# A helical minibinder against PilZ

The surface covered by this minibinder spans several strands of the bacterial pilus assembly protein PilZ, the loops beside them and a short helix. The binder, 73 residues long, lays two helices and a tail across it.

Target sequence: MAEKRNINRYRKRLQLRFGENGPAHMAFTEDISESGLFIRTSRVYPPNTNLEIELLSIEDDELVNMKGVVMWAKAVPSALLRTAKKSGMGVKITNITSGEECYNKLLD

Starting binder: SSEEIARLADRWWSLLILIDELAERIEYLQRTGEASDEELERLERILAILMKEYDRLVAILERAWREGEFDEQ

Here is the predicted structure of the unmutated complex.
Amino acid sequence: MAEKRNINRYRKRLQLRFGENGPAHMAFTEDISESGLFIRTSRVYPPNTNLEIELLSIEDDELVNMKGVVMWAKAVPSALLRTAKKSGMGVKITNITSGEECYNKLLD
Amino acid sequence: SSEEIARLADRWWSLLILIDELAERIEYLQRTGEASDEELERLERILAILMKEYDRLVAILERAWREGEFDEQ
């Protein structure tokens, strides 16, 4: 592992809830990795926003609770540009407060 | 570097806000008829320039996300 650093990202559509003051808003992931996830949502937050996330692991019938920080987002109103663009935000996981083993099983 | 990526993300967010404000202004002027056709065309050209820069920044950030650059030490 001397020179190469890789983050494996997996295209997975997983149900979650997220929010600044509790996981109130429902959405789905587009991809996940060891260190982060991309949330498909029209409810995007500015970079450096702290989020609480509750991810549903259907396989284990368990919730994965985590905290993250918004690293980047994309959101362009379609009325402005003639093209529909997918909205969402890239979130770095800062802490998995419960269900870490379940989350790790999803990384495949 | 992750600091450079973070600065680009902040710049991107600022640009999004500016784009939204300009687009709302153009729509208002179109609806009310308070601006000449020449002024509207000028504002639309400015908006197009901002949108190109926005798209460029998104492409950079999206590539950085896929390549794991947000997780560098």

All structures and effects described here come from computational prediction, not from measurement. Each candidate is made from, and compared with, the parent sequence, meaning the best design so far. Edits are always to the binder.

## The W72 strand and the P47 loop

Candidate 1 carries E62→K in helix 2 and is predicted to destabilize the complex. The glutamate lies against target W72 and forms a salt bridge with target K74, whereas the lysine variant cannot be placed reliably. Turning an opposite charge into a like charge is the probable cause.

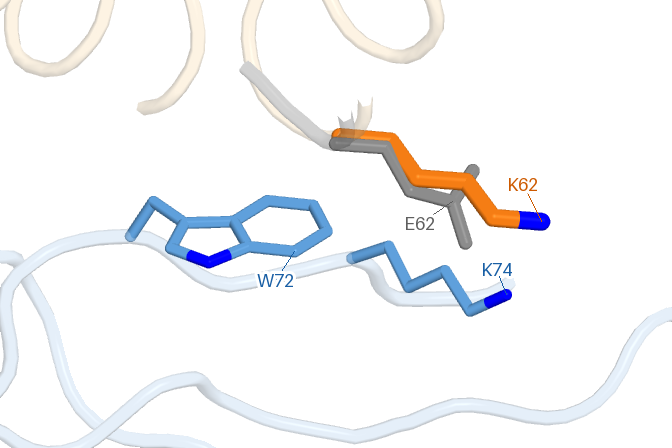
E62→K near target W72 and K74, with the old side chain gray, the new one orange and target residues blue. Each close-up shows one of several predicted models, with close polar atoms joined by dashes; the description keeps to bonds found in a majority of the models.

Candidate 2 pairs E62→F with F70→D in the tail, and predicted affinity decreases. Phenylalanine cannot keep the salt bridge, and aspartate puts a charge where a ring covered target M71 and W72. Either could be responsible, and the binding geometry is uncertain.

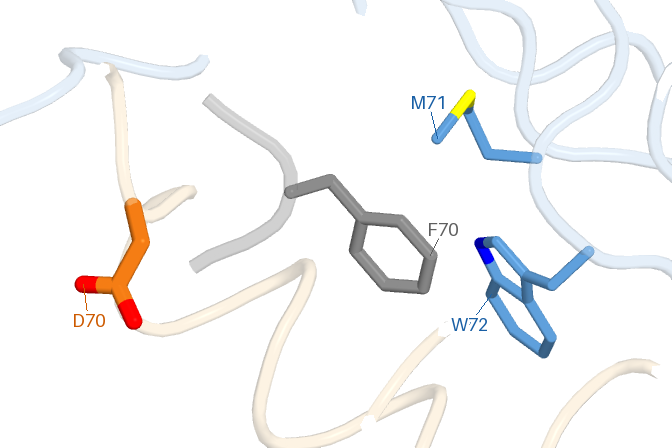
F70→D near target M71 and W72, with the variant laid onto the parent's pose.

A9→E in helix 1, candidate 3, also decreases predicted affinity. The alanine rests on target P47, a nonpolar contact that may not accommodate a longer, charged side chain. Again no dependable binding arrangement emerges.

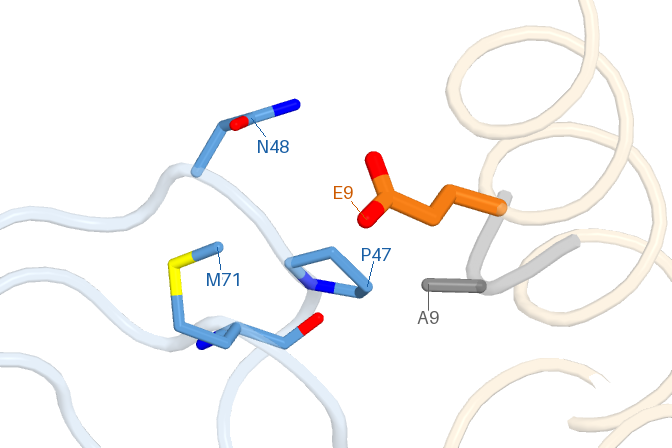
A9→E beside target P47, N48 and M71.

Candidate 4 combines E24→T in helix 1 with L61→Q in helix 2 and is predicted to stabilize the complex. Position 24 makes no lasting contact either way, and glutamine lies against target W72 as leucine did. The contacts leave the gain unexplained, but both edits enter the parent sequence.

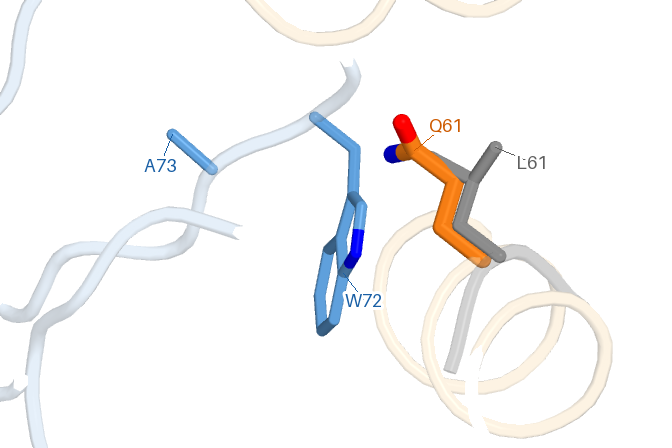
L61→Q beside target W72 and A73.

## The stretch from K74 to L80

With L16→Y and E27→R, both in helix 1, predicted affinity increases for candidate 5. Leucine only grazed target A75, while the larger tyrosine covers A75 and P77; aromatic rings often stack well on proline. Arginine reaches target A79 and hydrogen-bonds to its backbone, where glutamate had no steady partner. Binder D20 and A23 also settle against target P77 and A79, respectively. Both edits are kept, and their contributions cannot be separated.

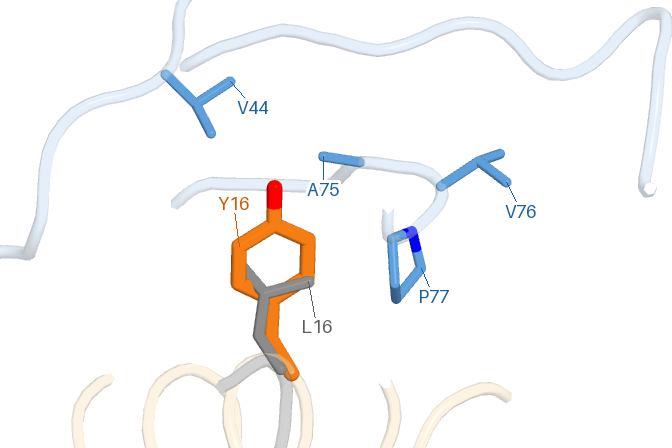
L16→Y among target V44, A75, V76 and P77.

Candidate 6, T24→V with E62→Y, is predicted to destabilize the complex. Valine, like threonine, only brushes target A79. Tyrosine keeps the contact with target W72 but gives up K74 and its salt bridge, the likelier cost. Binder A23 also leaves target A79.

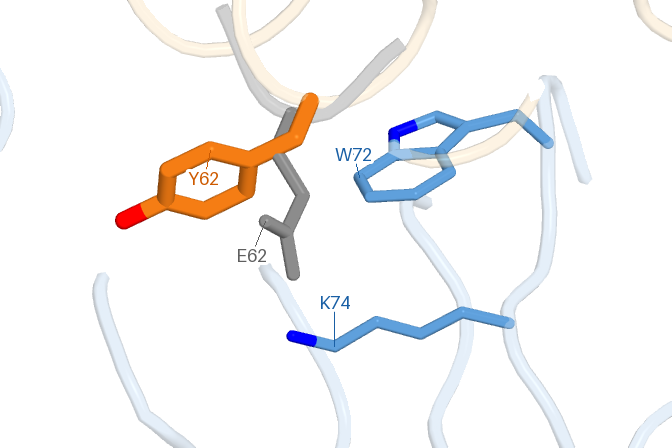
E62→Y near target W72 and K74.

The lone edit of candidate 7, Y54→F in helix 2, increases predicted affinity and is retained. Removing the hydroxyl ends a hydrogen bond to the backbone of target A75, and the ring now rests on target P77, although binder R27 loses its packing on target A79. Nonpolar contact may be worth as much here as a hydrogen bond, or more, since a buried hydroxyl must first shed water.

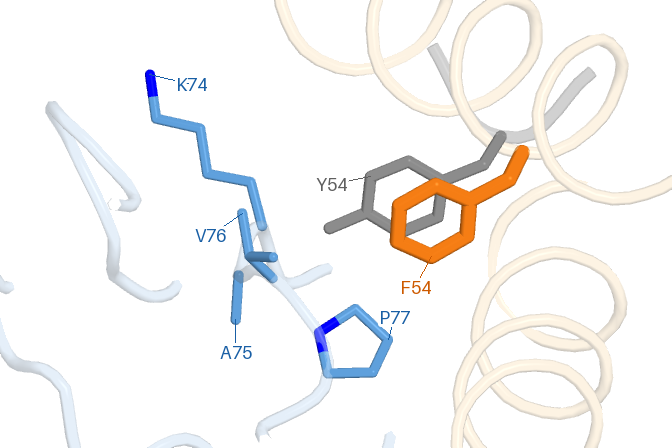
Y54→F beside target K74, A75, V76 and P77.

Candidate 8 introduces D10→N and D20→G in helix 1 and is predicted to stabilize the complex. Position 10 stays at the fringe of target P47 and N48. Glycine surrenders the aspartate's packing on target P77 and its hydrogen bonds to S78 and A79. Binder A23 and R27 gain contact with target L80 and A79, respectively, while binder F54 eases off P77. Removing a side chain may let the helix seat better, though losing negative charge could also matter. Both edits carry forward.

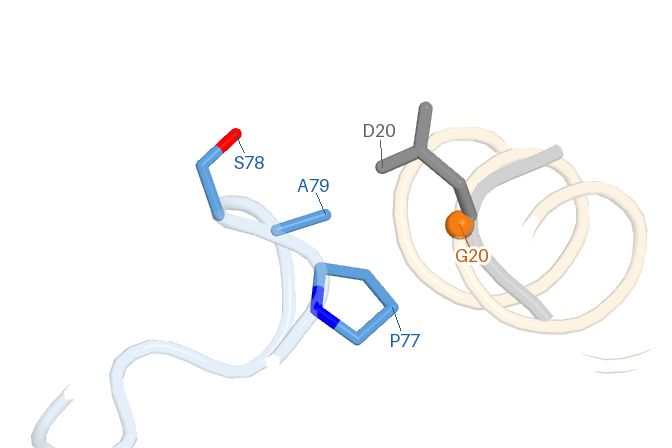
D20→G opposite target P77, S78 and A79.

## Along helix 1 and its neighbors

For candidate 9, A9→I with N10→L, predicted affinity decreases sharply. Alanine touches target P47 and W72, but isoleucine keeps only P47, and leucine has no steady partner. Binder W12 loses target A75, and binder W13 loses target V44 and Y45. A branched side chain at position 9 may wedge the helix away, although it is not tested alone.

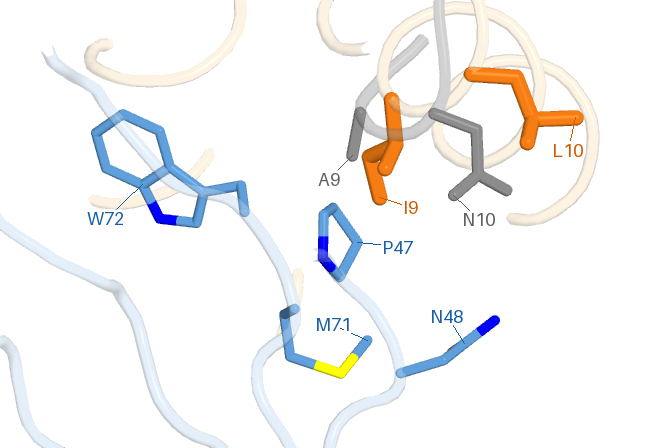
A9→I and N10→L near target P47, N48, M71 and W72.

Candidate 10 makes three edits in helix 1, A6→M, L8→I and I17→V, and predicted affinity increases. Methionine reaches target M71, which alanine did not, while positions 8 and 17 remain off the interface. The new nonpolar contact is the most plausible source of the gain. All three join the parent sequence.

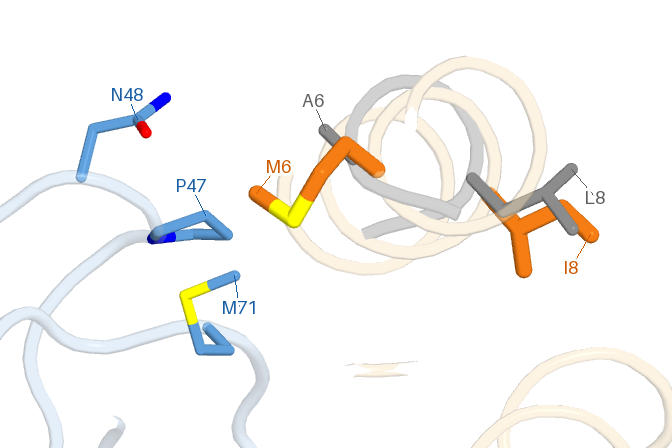
A6→M and L8→I, shown with target P47, N48 and M71.

S1→F at the N terminus and A23→V in helix 1, candidate 11, are together predicted to destabilize the complex. Phenylalanine finds target M71, where serine only skimmed target A2. Valine keeps target A79 but loses L80, as does binder I19. The extra bulk at position 23 may disturb a close fit.

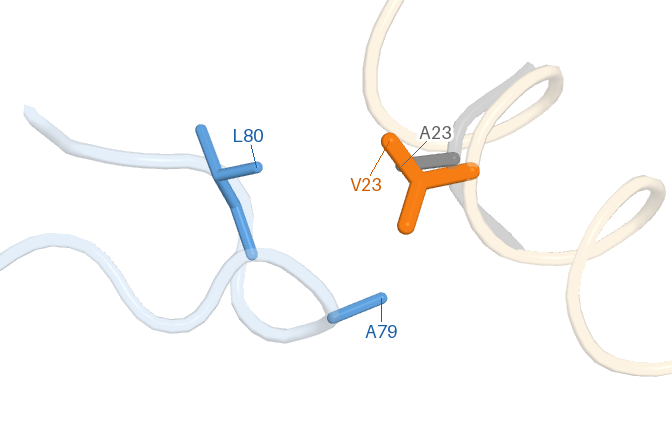
A23→V facing target A79 and L80.

Candidate 12 combines R27→N, E62→Q and the tail edit E69→S, and predicted affinity decreases. Asparagine replaces packing on target A79 with a hydrogen bond to its backbone, and serine loses the glutamate's contact with target K4. Glutamine still lies against target W72 and K74 but forms no salt bridge. That again points to the charge at position 62, without isolating it.

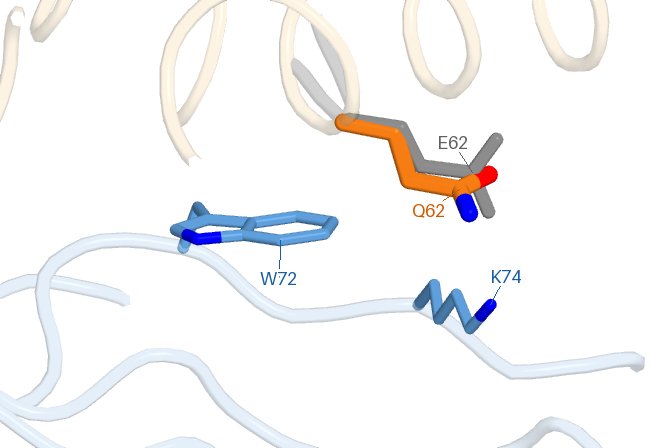
E62→Q beside target W72 and K74.

Candidate 13, W13→M in helix 1 with E67→Y in helix 2, is predicted to destabilize the complex severely. The broad tryptophan ring spans target V44, Y45, P46, P47 and A73; methionine touches only P46. Tyrosine abandons a salt bridge with target K4. The binder shifts, with its W12 moving from target K74 toward P46 and P47, and its M6 and A9 losing their contacts. This suggests that W13 helps hold the helix in register.

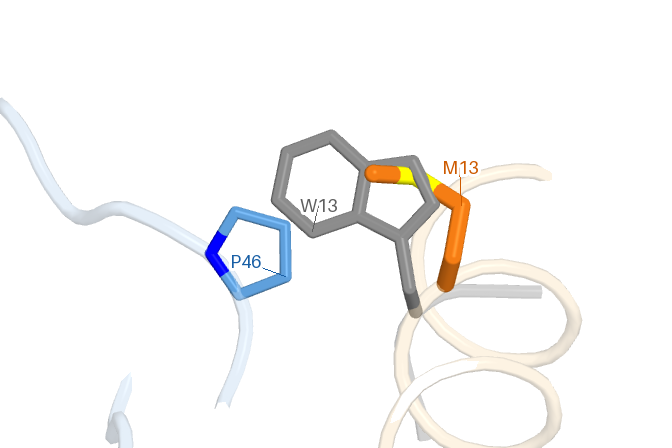
W13→M near target P46, with the old binder laid onto the new pose.

## Contacts around M71, P47 and the P77–R82 region

Predicted affinity decreases for candidate 14, which carries M6→I and, in helix 2, D55→R. The shorter isoleucine does not reach target M71. Arginine breaks the aspartate's salt bridge with target R82 and may repel that residue. Binder I19, A23 and M51 also lose contacts around the target's short helix, so either end of the interface could account for the result.

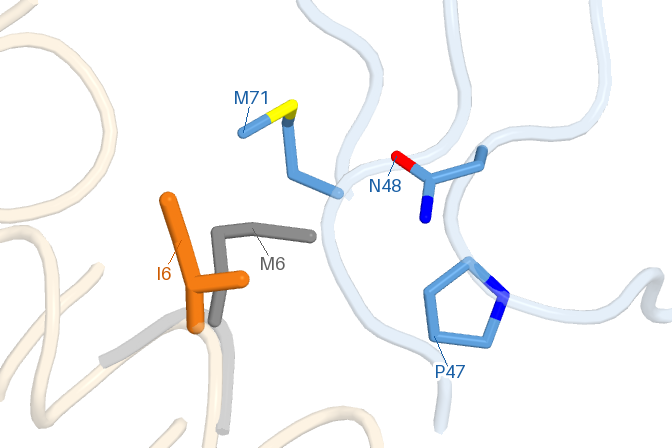
M6→I near target P47, N48 and M71.

Candidate 15 brings A9→M and W13→I, with a large decrease in predicted affinity. Methionine touches target P47 instead of W72, and isoleucine retains only P47 from the tryptophan's wide footprint. Binder M6 and W12 lose contacts too. Both edits are nonpolar, so size and shape appear to matter more than hydrophobicity alone.

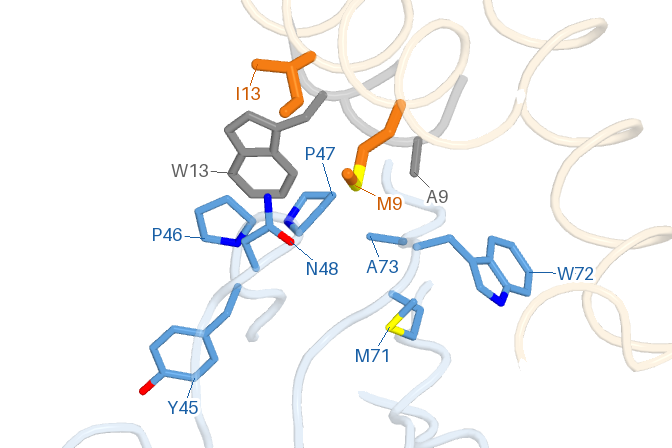
W13→I and A9→M among target Y45, P46, P47, N48 and M71 to A73.

F70→L, candidate 16, leaves predicted affinity essentially unchanged, and the parent sequence stands. Leucine keeps target W72 but lets go of M71. Elsewhere, binder M6 and V58 gain contacts while binder A9 and W13 lose some, perhaps balancing out. An aromatic ring seems dispensable here.

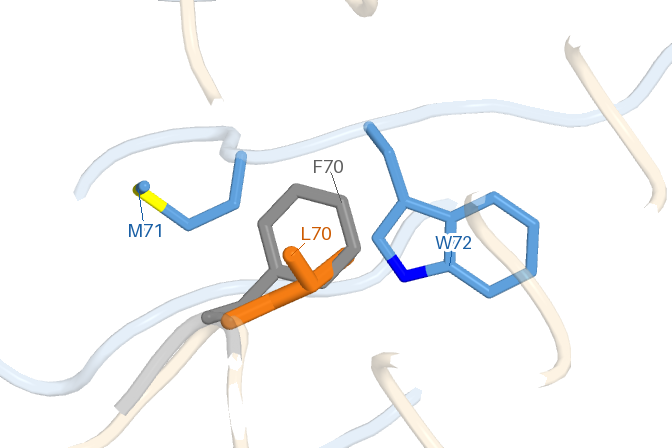
F70→L beside target M71 and W72.

Candidate 17 makes N10→Q, F54→Y and Q61→L, with no appreciable change in predicted affinity, and is not adopted. Glutamine reaches target P47 more fully, tyrosine restores the hydrogen bond to the target A75 backbone, and leucine stays on target W72. Binder D71 loses its salt bridge with target R9. Two edits from earlier gains are reversed without a net penalty, so their value may depend on context or be offset by Q10.

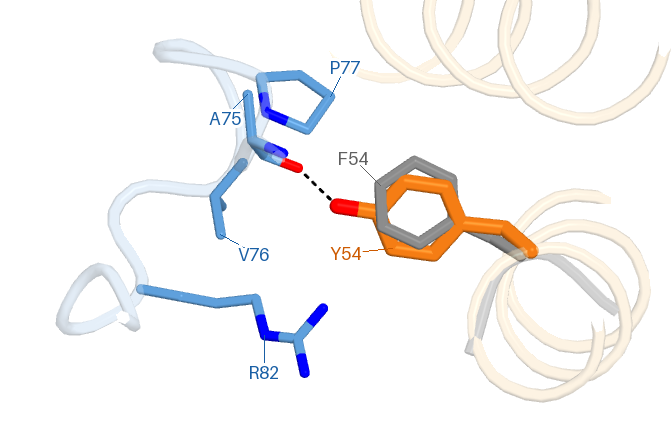
F54→Y near target A75, V76, P77 and R82.

## What the PilZ surface wants

The best design is candidate 10, which accumulates A6→M, L8→I, D10→N, L16→Y, I17→V, D20→G, E24→T, E27→R, Y54→F and L61→Q. Its modelled interface is confident, and its predicted affinity is far above that of the starting binder.

Final binder: SSEEIMRIANRWWSLYVLIGELATRIRYLQRTGEASDEELERLERILAILMKEFDRLVAIQERAWREGEFDEQ

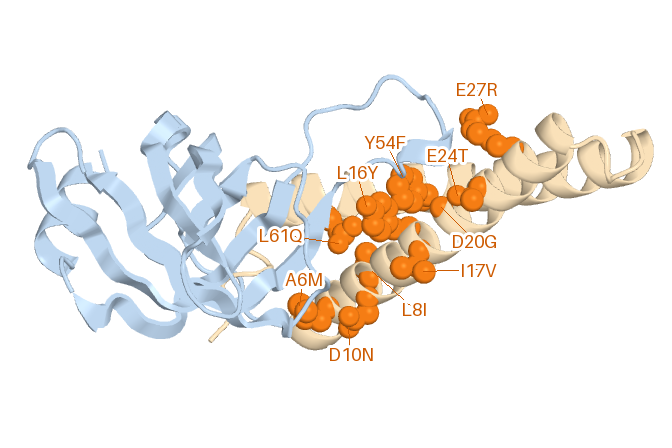
The final complex, with the target pale blue, the binder pale orange and side chains that differ from the start as orange spheres.

The predictions favor broad aromatic side chains on helix 1: W13 over the target's V44–P47 loop and Y16 against target A75–P77. Binder W12, along target A73–A75, and W65, on target R9, G36–F38 and W72, also make extensive contacts, although neither is varied. Around these, the favored designs have small residues at binder positions 9, 20 and 23, a long nonpolar side chain at 6, and arginine at 27 reaching target A79. Position 54 takes an aromatic ring, with a context-dependent preference for phenylalanine, and position 70 accepts phenylalanine or leucine.

The predictions also favor acids facing the target's basic residues, most clearly binder E62 at target K74 and, on evidence from combined edits, D55 at R82 and E67 at K4. They argue against removing or reversing those charges, shrinking W13, or adding bulk or charge at position 9.